# A nanobody against a Bradyrhizobium immunity 8 family protein

A glutamate on one strand of the target, an immunity 8 family protein from an unclassified Bradyrhizobium, carries its negative charge close to the rings of tryptophan and phenylalanine. A nanobody (VHH) that approaches here meets polar and aromatic surface side by side.

Target sequence: MRATLKSLVPNDYPSLEQFTPDDEQNFGLWLTLDIGPADSDGAEIFQLLYCSPIWFHEHELGDGVRSGEHTVFTKIYDRHALVAFVESRVQACEGIDWHEIALKLSRLFHWEFDGYSPST

Starting nanobody: QVQLVESGGGSVQAGGSLRLSCVASGDISSIYRYGWFRQAPGKEREGVAALSVRSGFAYYADSVKGRFTVSLDNAKNTVYLQMNSLKPEDTALYYCAAGIYTPRAGGRLDVDVYWGQGTQVTVSA

Backbone model:
Amino acid sequence: MRATLKSLVPNDYPSLEQFTPDDEQNFGLWLTLDIGPADSDGAEIFQLLYCSPIWFHEHELGDGVRSGEHTVFTKIYDRHALVAFVESRVQACEGIDWHEIALKLSRLFHWEFDGYSPST
Amino acid sequence: QVQLVESGGGSVQAGGSLRLSCVASGDISSIYRYGWFRQAPGKEREGVAALSVRSGFAYYADSVKGRFTVSLDNAKNTVYLQMNSLKPEDTALYYCAAGIYTPRAGGRLDVDVYWGQGTQVTVSA
């Protein structure tokens, strides 16, 4: 079984093409990804923060330790590089079933069912 | 706001069956997942089963695979947990949960989890 990216959409904009940052070196963009099996129409929700390090410092860091998980950094906004990166990582995910694939994807993207895995 | 009401708990002998129901009401169109959790006295709450609304995939803890089945009746906004071949170790308070994406300032979607009050399942030897 292989994964495919069904959609990649900013949370506050109708499409990625309709987002243009005021400062290409200081931006943050929350994204919703629909990812599912390549051979079906079904999809599950994954989330990703796409931002510059300056933006992350100003908006996500407080007075403590903050994990950077499920965040993709760039110095300069480039939506084509973002899409290429995401598609490459999704297409590299293979597994015997969807659960195995979703666990692999969850290493980079925040999976909607994270925490529903069987306990050991 | 979402409200979840569980029913169908009770006492049963080992090897028996029960079906739990969870009726969702309120802003249910935003629900993207349902889950069943359980907690035995003195233990941590554990996930039992989950259902993705959009994909239709179901997920199960290893301890219940092949015995429990989660399903959704969209017409009734009701999620079910069919429990077969029950064992004394299945004794717990069972909770229904629903996950909803909500907007936050700055464009982030956050996950709010809504819980039912729970329904008791007791399995005697």
């Amino acid at each position: 079984m292989r994964a495919t990216l069904k959609s990649l959409v900013p949370n506050d904009y109708p499409s990625l093409e309709q987002f243009t940052p005021d400062d290409e070196q200081n931006f943050g963009l929350w994204l919703t990804l629909d990812i599912g099996p390549a051979d079906s129409d079904g999809a599950e929700i994954f989330q990703l923060l796409y931002c510059s390090p300056i933006w992350f410092h100003e908006h996500e860091l407080g007075d403590g330790v903050r994990s950077g998980e499920h965040t993709v950094f760039t110095k300069i906004y480039d939506r084509h590089a973002l899409v290429a990166f995401v598609e490459s990582r999704v297409q590299a995910c293979e597994g015997i079933d969807w659960h195995e694939i979703a666990l692999k994807l969850s290493r980079l993207f925040h999976w909607e069912f994270d925490g529903y895995s069987p306990s050991t | 706001q979402v409200q979840l009401v569980e029913s169908g708990g009770g006492s049963v002998q080992a090897g028996g069956s029960l079906r739990l129901s969870c009726v969702a009401s309120g802003d249910i169109s935003s629900i993207y997942r349902y889950g069943w959790f359980r907690q035995a006295p003195g233990k941590e709450r554990e996930g039992v089963a989950a259902l993705s609304v959009r994909s239709g995939f179901a997920y199960y803890a290893d301890s219940v695979k092949g015995r429990f089945t989660v399903s959704l009746d969209n017409a009734k906004n009701t999620v079910y947990l069919q429990m077969n071949s029950l064992k004394p170790e299945d004794t717990a308070l069972y909770y229904c949960a629903a996950g909803i994406y909500t907007p936050r300032a700055g464009g982030r979607l956050d996950v709010d989890v809504y819980w039912g009050q729970g329904t008791q399942v007791t399995v005697s030897a």

All structures and binding effects described here are predicted by computation, and none has been measured in a laboratory. Residues are numbered sequentially along each chain, without an antibody numbering scheme. Each mutant is made from the best design so far and compared with it.

## The CDR2 and CDR3 loops

S55->K, in the binder's CDR2, ranks lower than the starting design. A small hydroxyl side chain becomes a long, flexible, positive one. Neither nanobody can be placed on the target with confidence, so contacts cannot explain the difference.

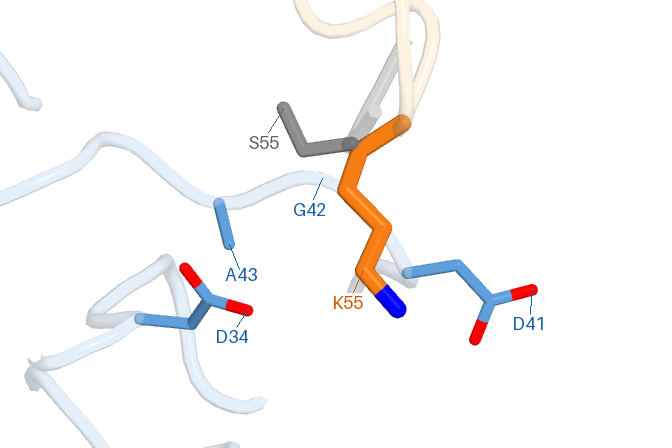
S55->K near target D34, D41, G42 and A43, with the old binder laid onto the new pose, the old side chain gray, the new one orange and target residues blue. Here and below, any dashes link polar atoms that lie close in one sampled model; the discussion ignores those that don't recur across predictions.

With L109->I in CDR3, predicted affinity is lower. Isoleucine has leucine's size but branches closer to the backbone, which might constrain the loop. The pose remains uncertain, and leucine stays.

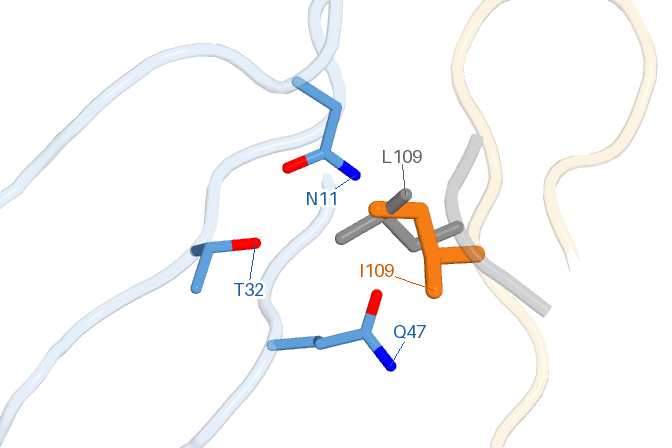
L109->I beside target N11, T32 and Q47.

The CDR2 mutant S52->N is inferior by the score. Its amide can still form hydrogen bonds but needs more room than a hydroxyl. Without a dependable pose, crowding is only a possible cause.

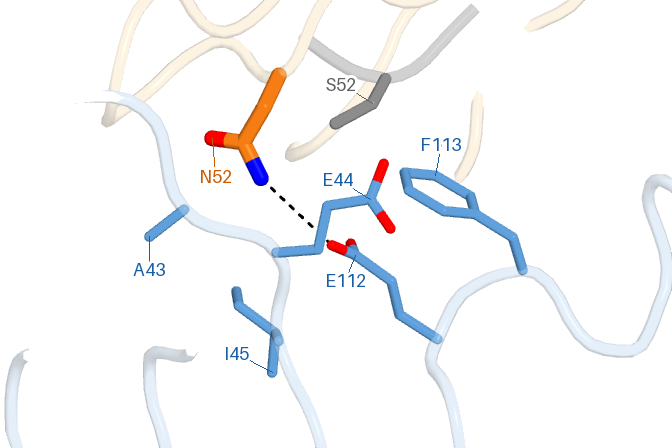
S52->N among target A43, E44, I45, E112 and F113.

Y59->G, also in CDR2, makes the modelled interaction weaker. Glycine removes both ring and hydroxyl and loosens the backbone, though the placement is too uncertain to show which change matters.

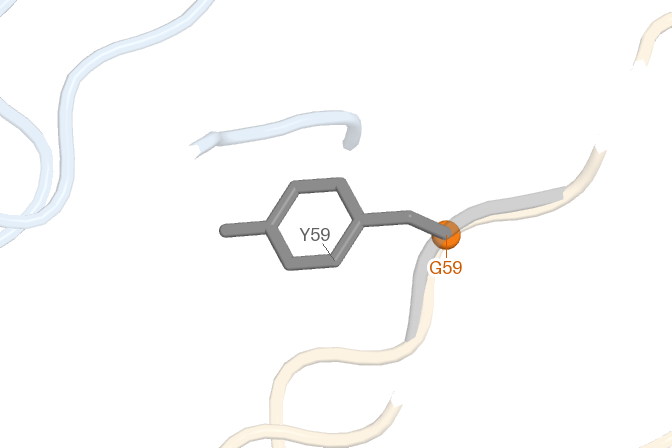
Y59->G, with the old binder laid onto the new pose and no target residue near enough to draw.

R54->S/Y101->W is predicted to bind worse. CDR2 loses a positive charge while CDR3 gains a larger ring. There is still no reliable pose, and the effects of the two mutations cannot be separated.

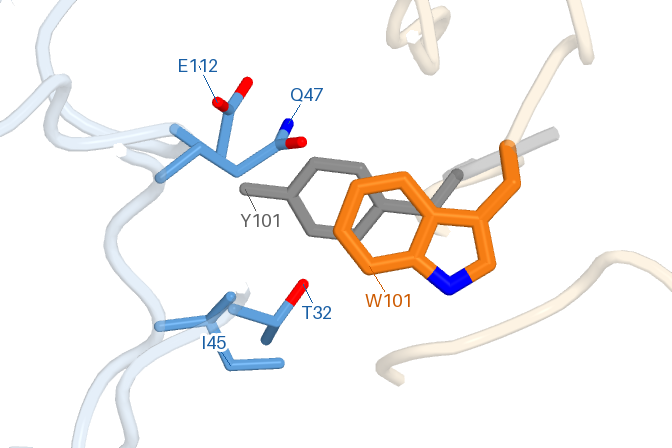
Y101->W with target T32, I45, Q47 and E112.

S55->R ranks lower than the starting design, again without a settled pose. Lysine and arginine both fall short of serine here, which suggests that a long, positive side chain is a poor match even though the target is rich in acidic residues.

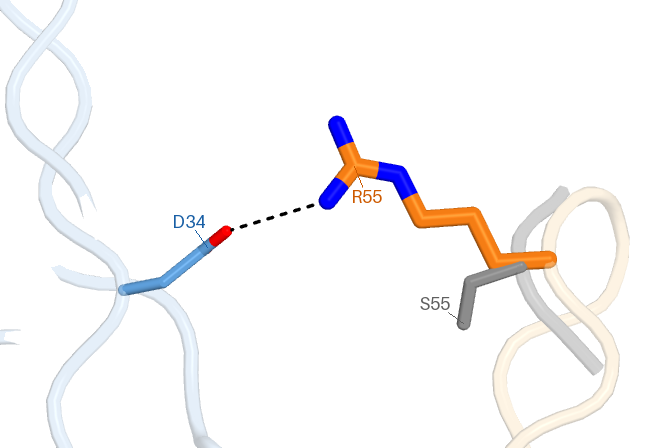
S55->R near target D34, with the old binder laid onto the new pose.

L51->W, in CDR2, ranks higher and becomes the best design so far. The nanobody now has a pose whose contacts can be read, yet the tryptophan itself makes no lasting contact with the target. Its large ring may act within the binder, bracing CDR2 so that neighbouring side chains face the target.

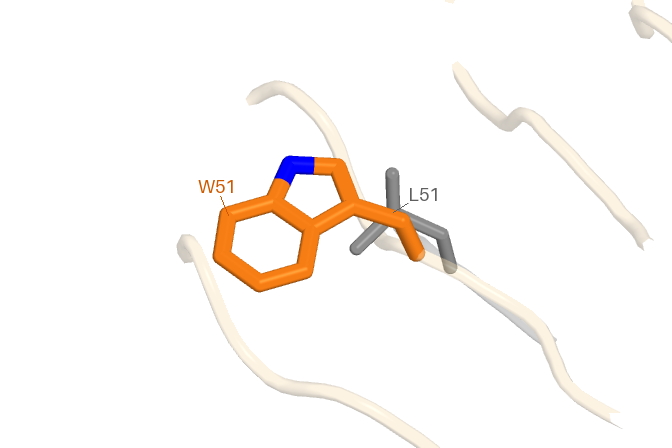
L51->W, with no target residue close enough to be shown.

## Around target E44, D34 and Q47

Y59->W is predicted to bind far worse than the design carrying W51 alone. In that design, binder Y59 hydrogen bonds to target E44 and W98 and lies against target E44, H99, W111 and F113. Tyrosine suits this mixed patch, offering a hydroxyl for polar partners and a ring for aromatic ones. With tryptophan the pose becomes uncertain, plausibly because it is bulkier and lacks that hydroxyl.

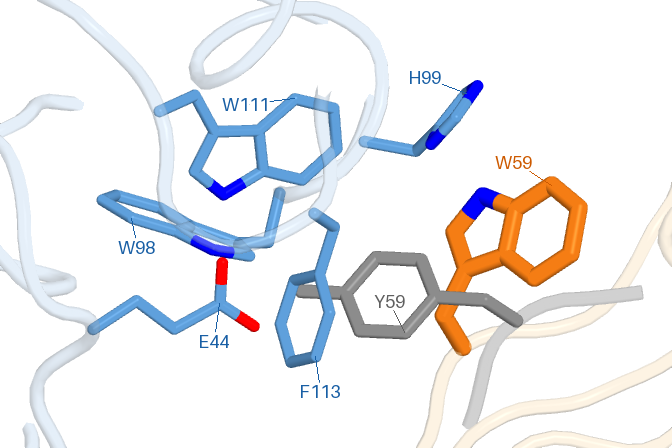
Y59->W among target E44, W98, H99, W111 and F113.

With R54->Y/V113->I, the modelled interaction gets much weaker and the pose is no longer reliable. Binder R54 forms a salt bridge with target D34, which neutral tyrosine cannot reproduce, whereas binder V113 in CDR3 has no steady partner on the target. The lost charge pair is the likelier cause, although this mutant does not isolate it.

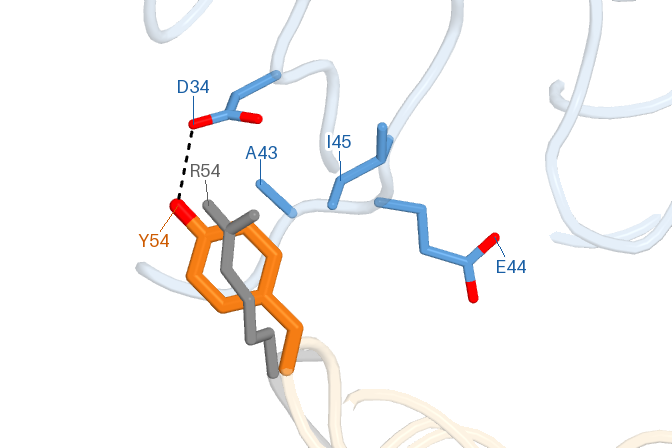
R54->Y beside target D34, A43, E44 and I45.

Y59->L ranks far lower, and the nanobody again cannot be placed confidently. Leucine is hydrophobic, but it has no flat ring to set against target W111 and F113 and no hydroxyl for target E44. Together with the glycine and tryptophan results, this implies that the position needs a particular shape and polarity.

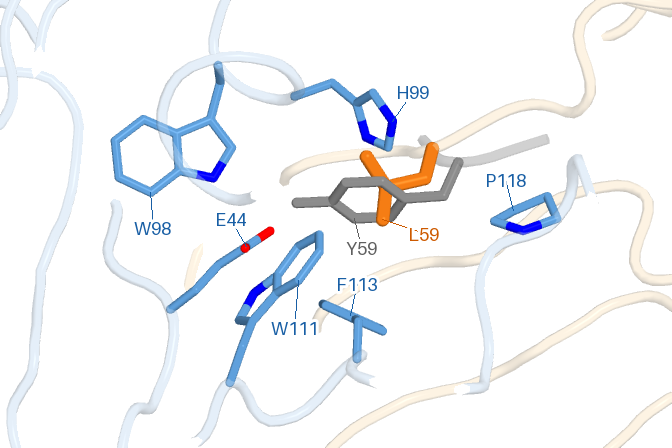
Y59->L with target E44, W98, H99, W111, F113 and P118.

L109->A leaves predicted affinity about the same and is not carried forward. Leucine rests against target N11 and Q47, and its backbone hydrogen bonds to Q47; alanine keeps only the backbone bond. Elsewhere, binder Y59 reaches target Y116, binder P103 settles against target N11, and the backbone of binder A105 bonds to target D12. Meanwhile binder F37 leaves target P118, and binder Y101 loses a hydrogen bond to target E112. The leucine side chain appears dispensable, perhaps because these gains and losses balance.

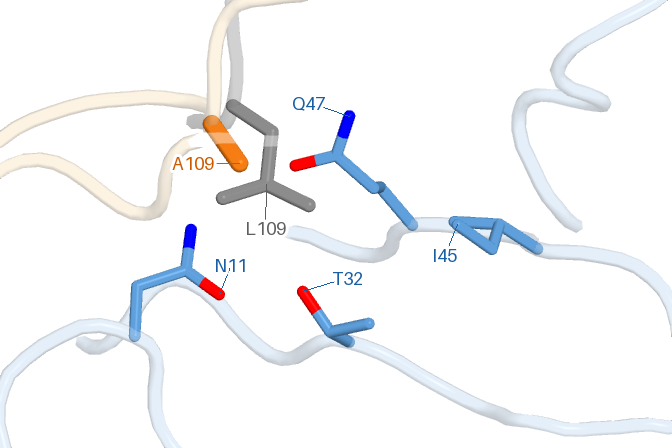
L109->A near target N11, T32, I45 and Q47.

Y59->F/A97->L is inferior by the score, and its pose is unresolved. Phenylalanine keeps the ring but cannot make tyrosine's side-chain hydrogen bonds to target E44 and W98. Binder A97, at the base of CDR3, makes no regular contact with the target, but a larger residue there could disturb the nanobody's own packing. The result fits a role for the hydroxyl without proving one.

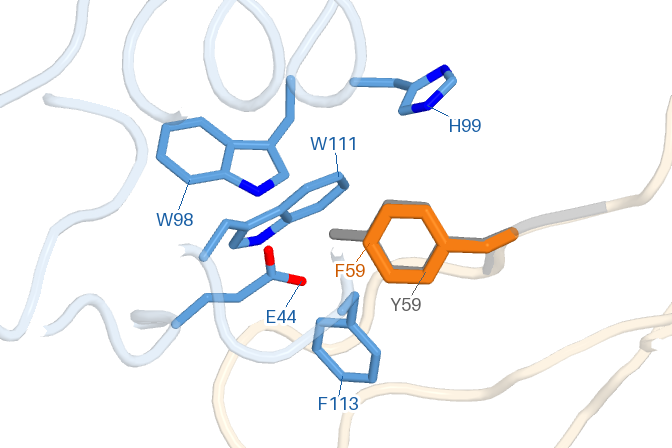
Y59->F among target E44, W98, H99, W111 and F113, with the mutant laid onto the earlier design's pose.

## Along CDR3

I100->E/V111->T is predicted to bind better, and both mutations join W51 in the best design so far. Two hydrophobic CDR3 residues become polar, and neither position touches the target steadily before or after. The pose shifts: binder R54 meets target A43, binder Y59 meets target Y116, and binder framework residue Y60 forms a backbone-to-backbone hydrogen bond with target S117. Binder F37 and F57 part from target P118 and P37, respectively. The benefit seems indirect and cannot be assigned to either mutation alone.

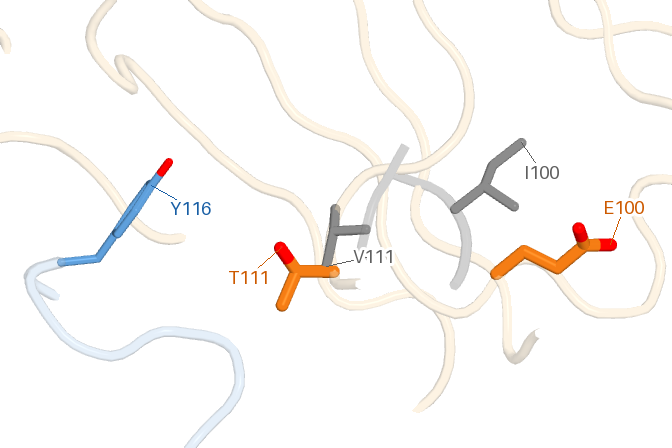
I100->E/V111->T, shown with target Y116.

P103->L is superior by the score and is carried forward. Proline only grazes target N11 and D12, and leucine only brushes N11, so the contacts do not explain the gain. Removing proline's ring may let the CDR3 backbone take a more suitable shape.

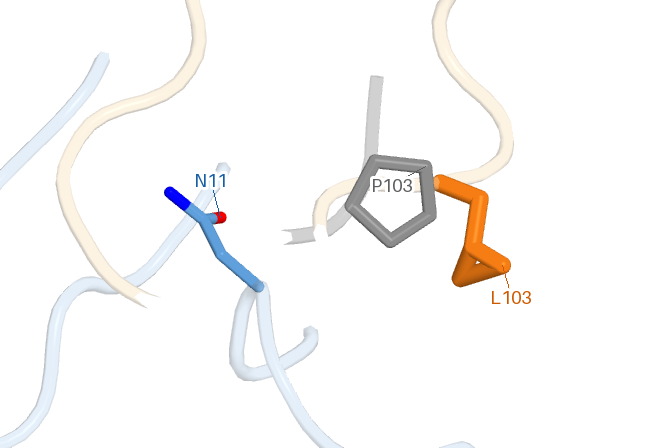
P103->L next to target N11.

For G106->N, predicted affinity is far lower. The glycine backbone hydrogen bonds to target D12, while asparagine loses that bond and makes only a glancing contact with target W30. The change spreads: binder Y32, S52 and R54 lose their packing against target I45, E44 and A43, respectively, as binder A50, F57 and Y59 pick up target Y116, P37 and H99. Glycine probably allows a turn or close approach that is difficult with a side chain.

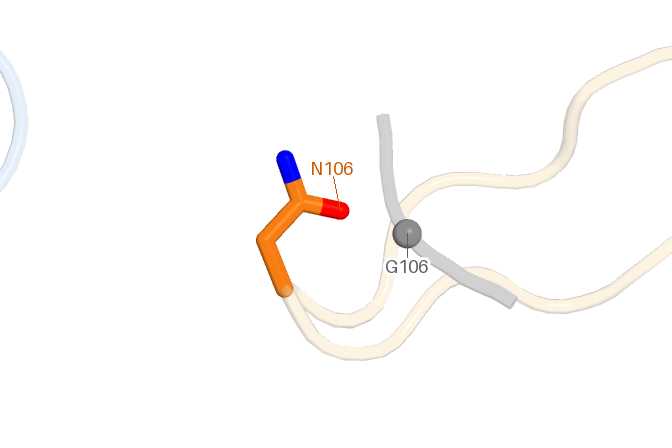
G106->N, with the old binder laid onto the new pose and no target residue within drawing distance.

Y101->L makes the modelled interaction much weaker. Tyrosine spans target T32 and I45, both on strands, whereas leucine reaches only I45. Binder R54 also slips from target A43, and binder F57 returns to target P37. A broad ring seems to cover this strand surface better than a shorter, branched side chain.

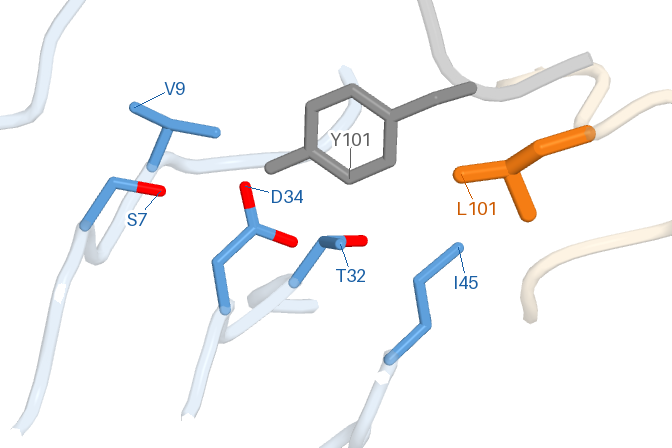
Y101->L with target S7, V9, T32, D34 and I45.

## CDR1 and the base of CDR3

The CDR1 mutant I28->T/I31->V ranks lower. Both side chains shrink, and neither position has a persistent target contact in either design. The pose nevertheless moves, separating binder Y32, R54 and Y59 from target I45, A43 and Y116, respectively. Binder R33 now lies against target Y116, and binder F57 against target P37. One or both isoleucines may help hold CDR1 in shape.

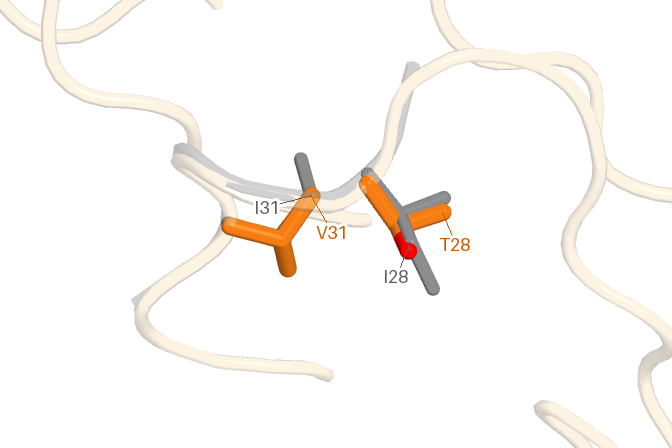
I28->T/I31->V, with the old binder laid onto the new pose and no target residue near enough to appear.

G99->M, in CDR3, is predicted to bind far worse. Neither glycine nor methionine engages the target steadily, but binder Y32, R54 and Y101 lose their respective contacts with target I45, A43 and T32. New contacts of binder F57 with target P37 and binder Y59 with target H99 apparently do not compensate. A long side chain in a space suited to glycine may displace the surrounding loops.

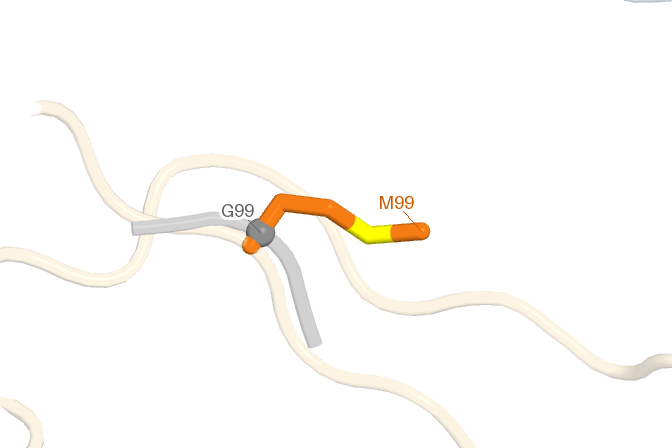
G99->M, with the old binder laid onto the new pose and no target residue close enough to draw.

## The assembled interface

The best design overall carries L51->W/I100->E/P103->L/V111->T. It ranks far higher than the starting nanobody, and its interface is predicted with moderate confidence.

Final sequence: QVQLVESGGGSVQAGGSLRLSCVASGDISSIYRYGWFRQAPGKEREGVAAWSVRSGFAYYADSVKGRFTVSLDNAKNTVYLQMNSLKPEDTALYYCAAGEYTLRAGGRLDTDVYWGQGTQVTVSA

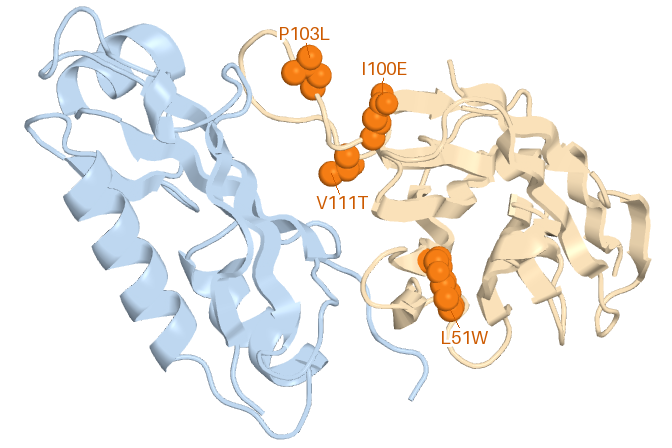
The whole final complex, with the target pale blue, the binder pale orange and the side chains that differ from the start as orange spheres.

## What the target wants from a binder

The predictions favor a CDR2 that surrounds target E44 with hydroxyl groups. Binder S52, S55 and Y59 all hydrogen bond to this glutamate, and Y59 also nestles against target W111, F113 and Y116. Serine is preferred to the larger residues tried at binder positions 52 and 55, and every mutant that replaces Y59 ranks lower. Nearby, binder R54 supplies a positive partner for target D34, and binder F57 lies against target W98.

In CDR3, the predictions favor tyrosine at binder position 101 to cover target T32 and I45, and glycine at 106. Much of this loop's recognition comes from the backbone, with binder G106, G107 and L109 hydrogen bonding to target D12, N11 and Q47, respectively. Position 109 tolerates alanine but fares worse with isoleucine. The modelled interface also extends through binder Y32 and R33 to target I45, E112 and F113, and through binder framework residues Y60, D62 and K65 to the target loop from S117 to S119, although no mutant tests these positions.

The favored mutations all lie at positions with little or no direct contact: tryptophan at 51, leucine at 103, and glutamate at 100 together with threonine at 111. They probably help by changing how the loops are presented. By these predictions, a binder should avoid long positive side chains at 55, added bulk at glycines 99 and 106, and leucine in place of tyrosine at 59 or 101. Removing the charge at 54 and trimming the CDR1 isoleucines also look unfavorable, though that evidence comes only from paired mutations.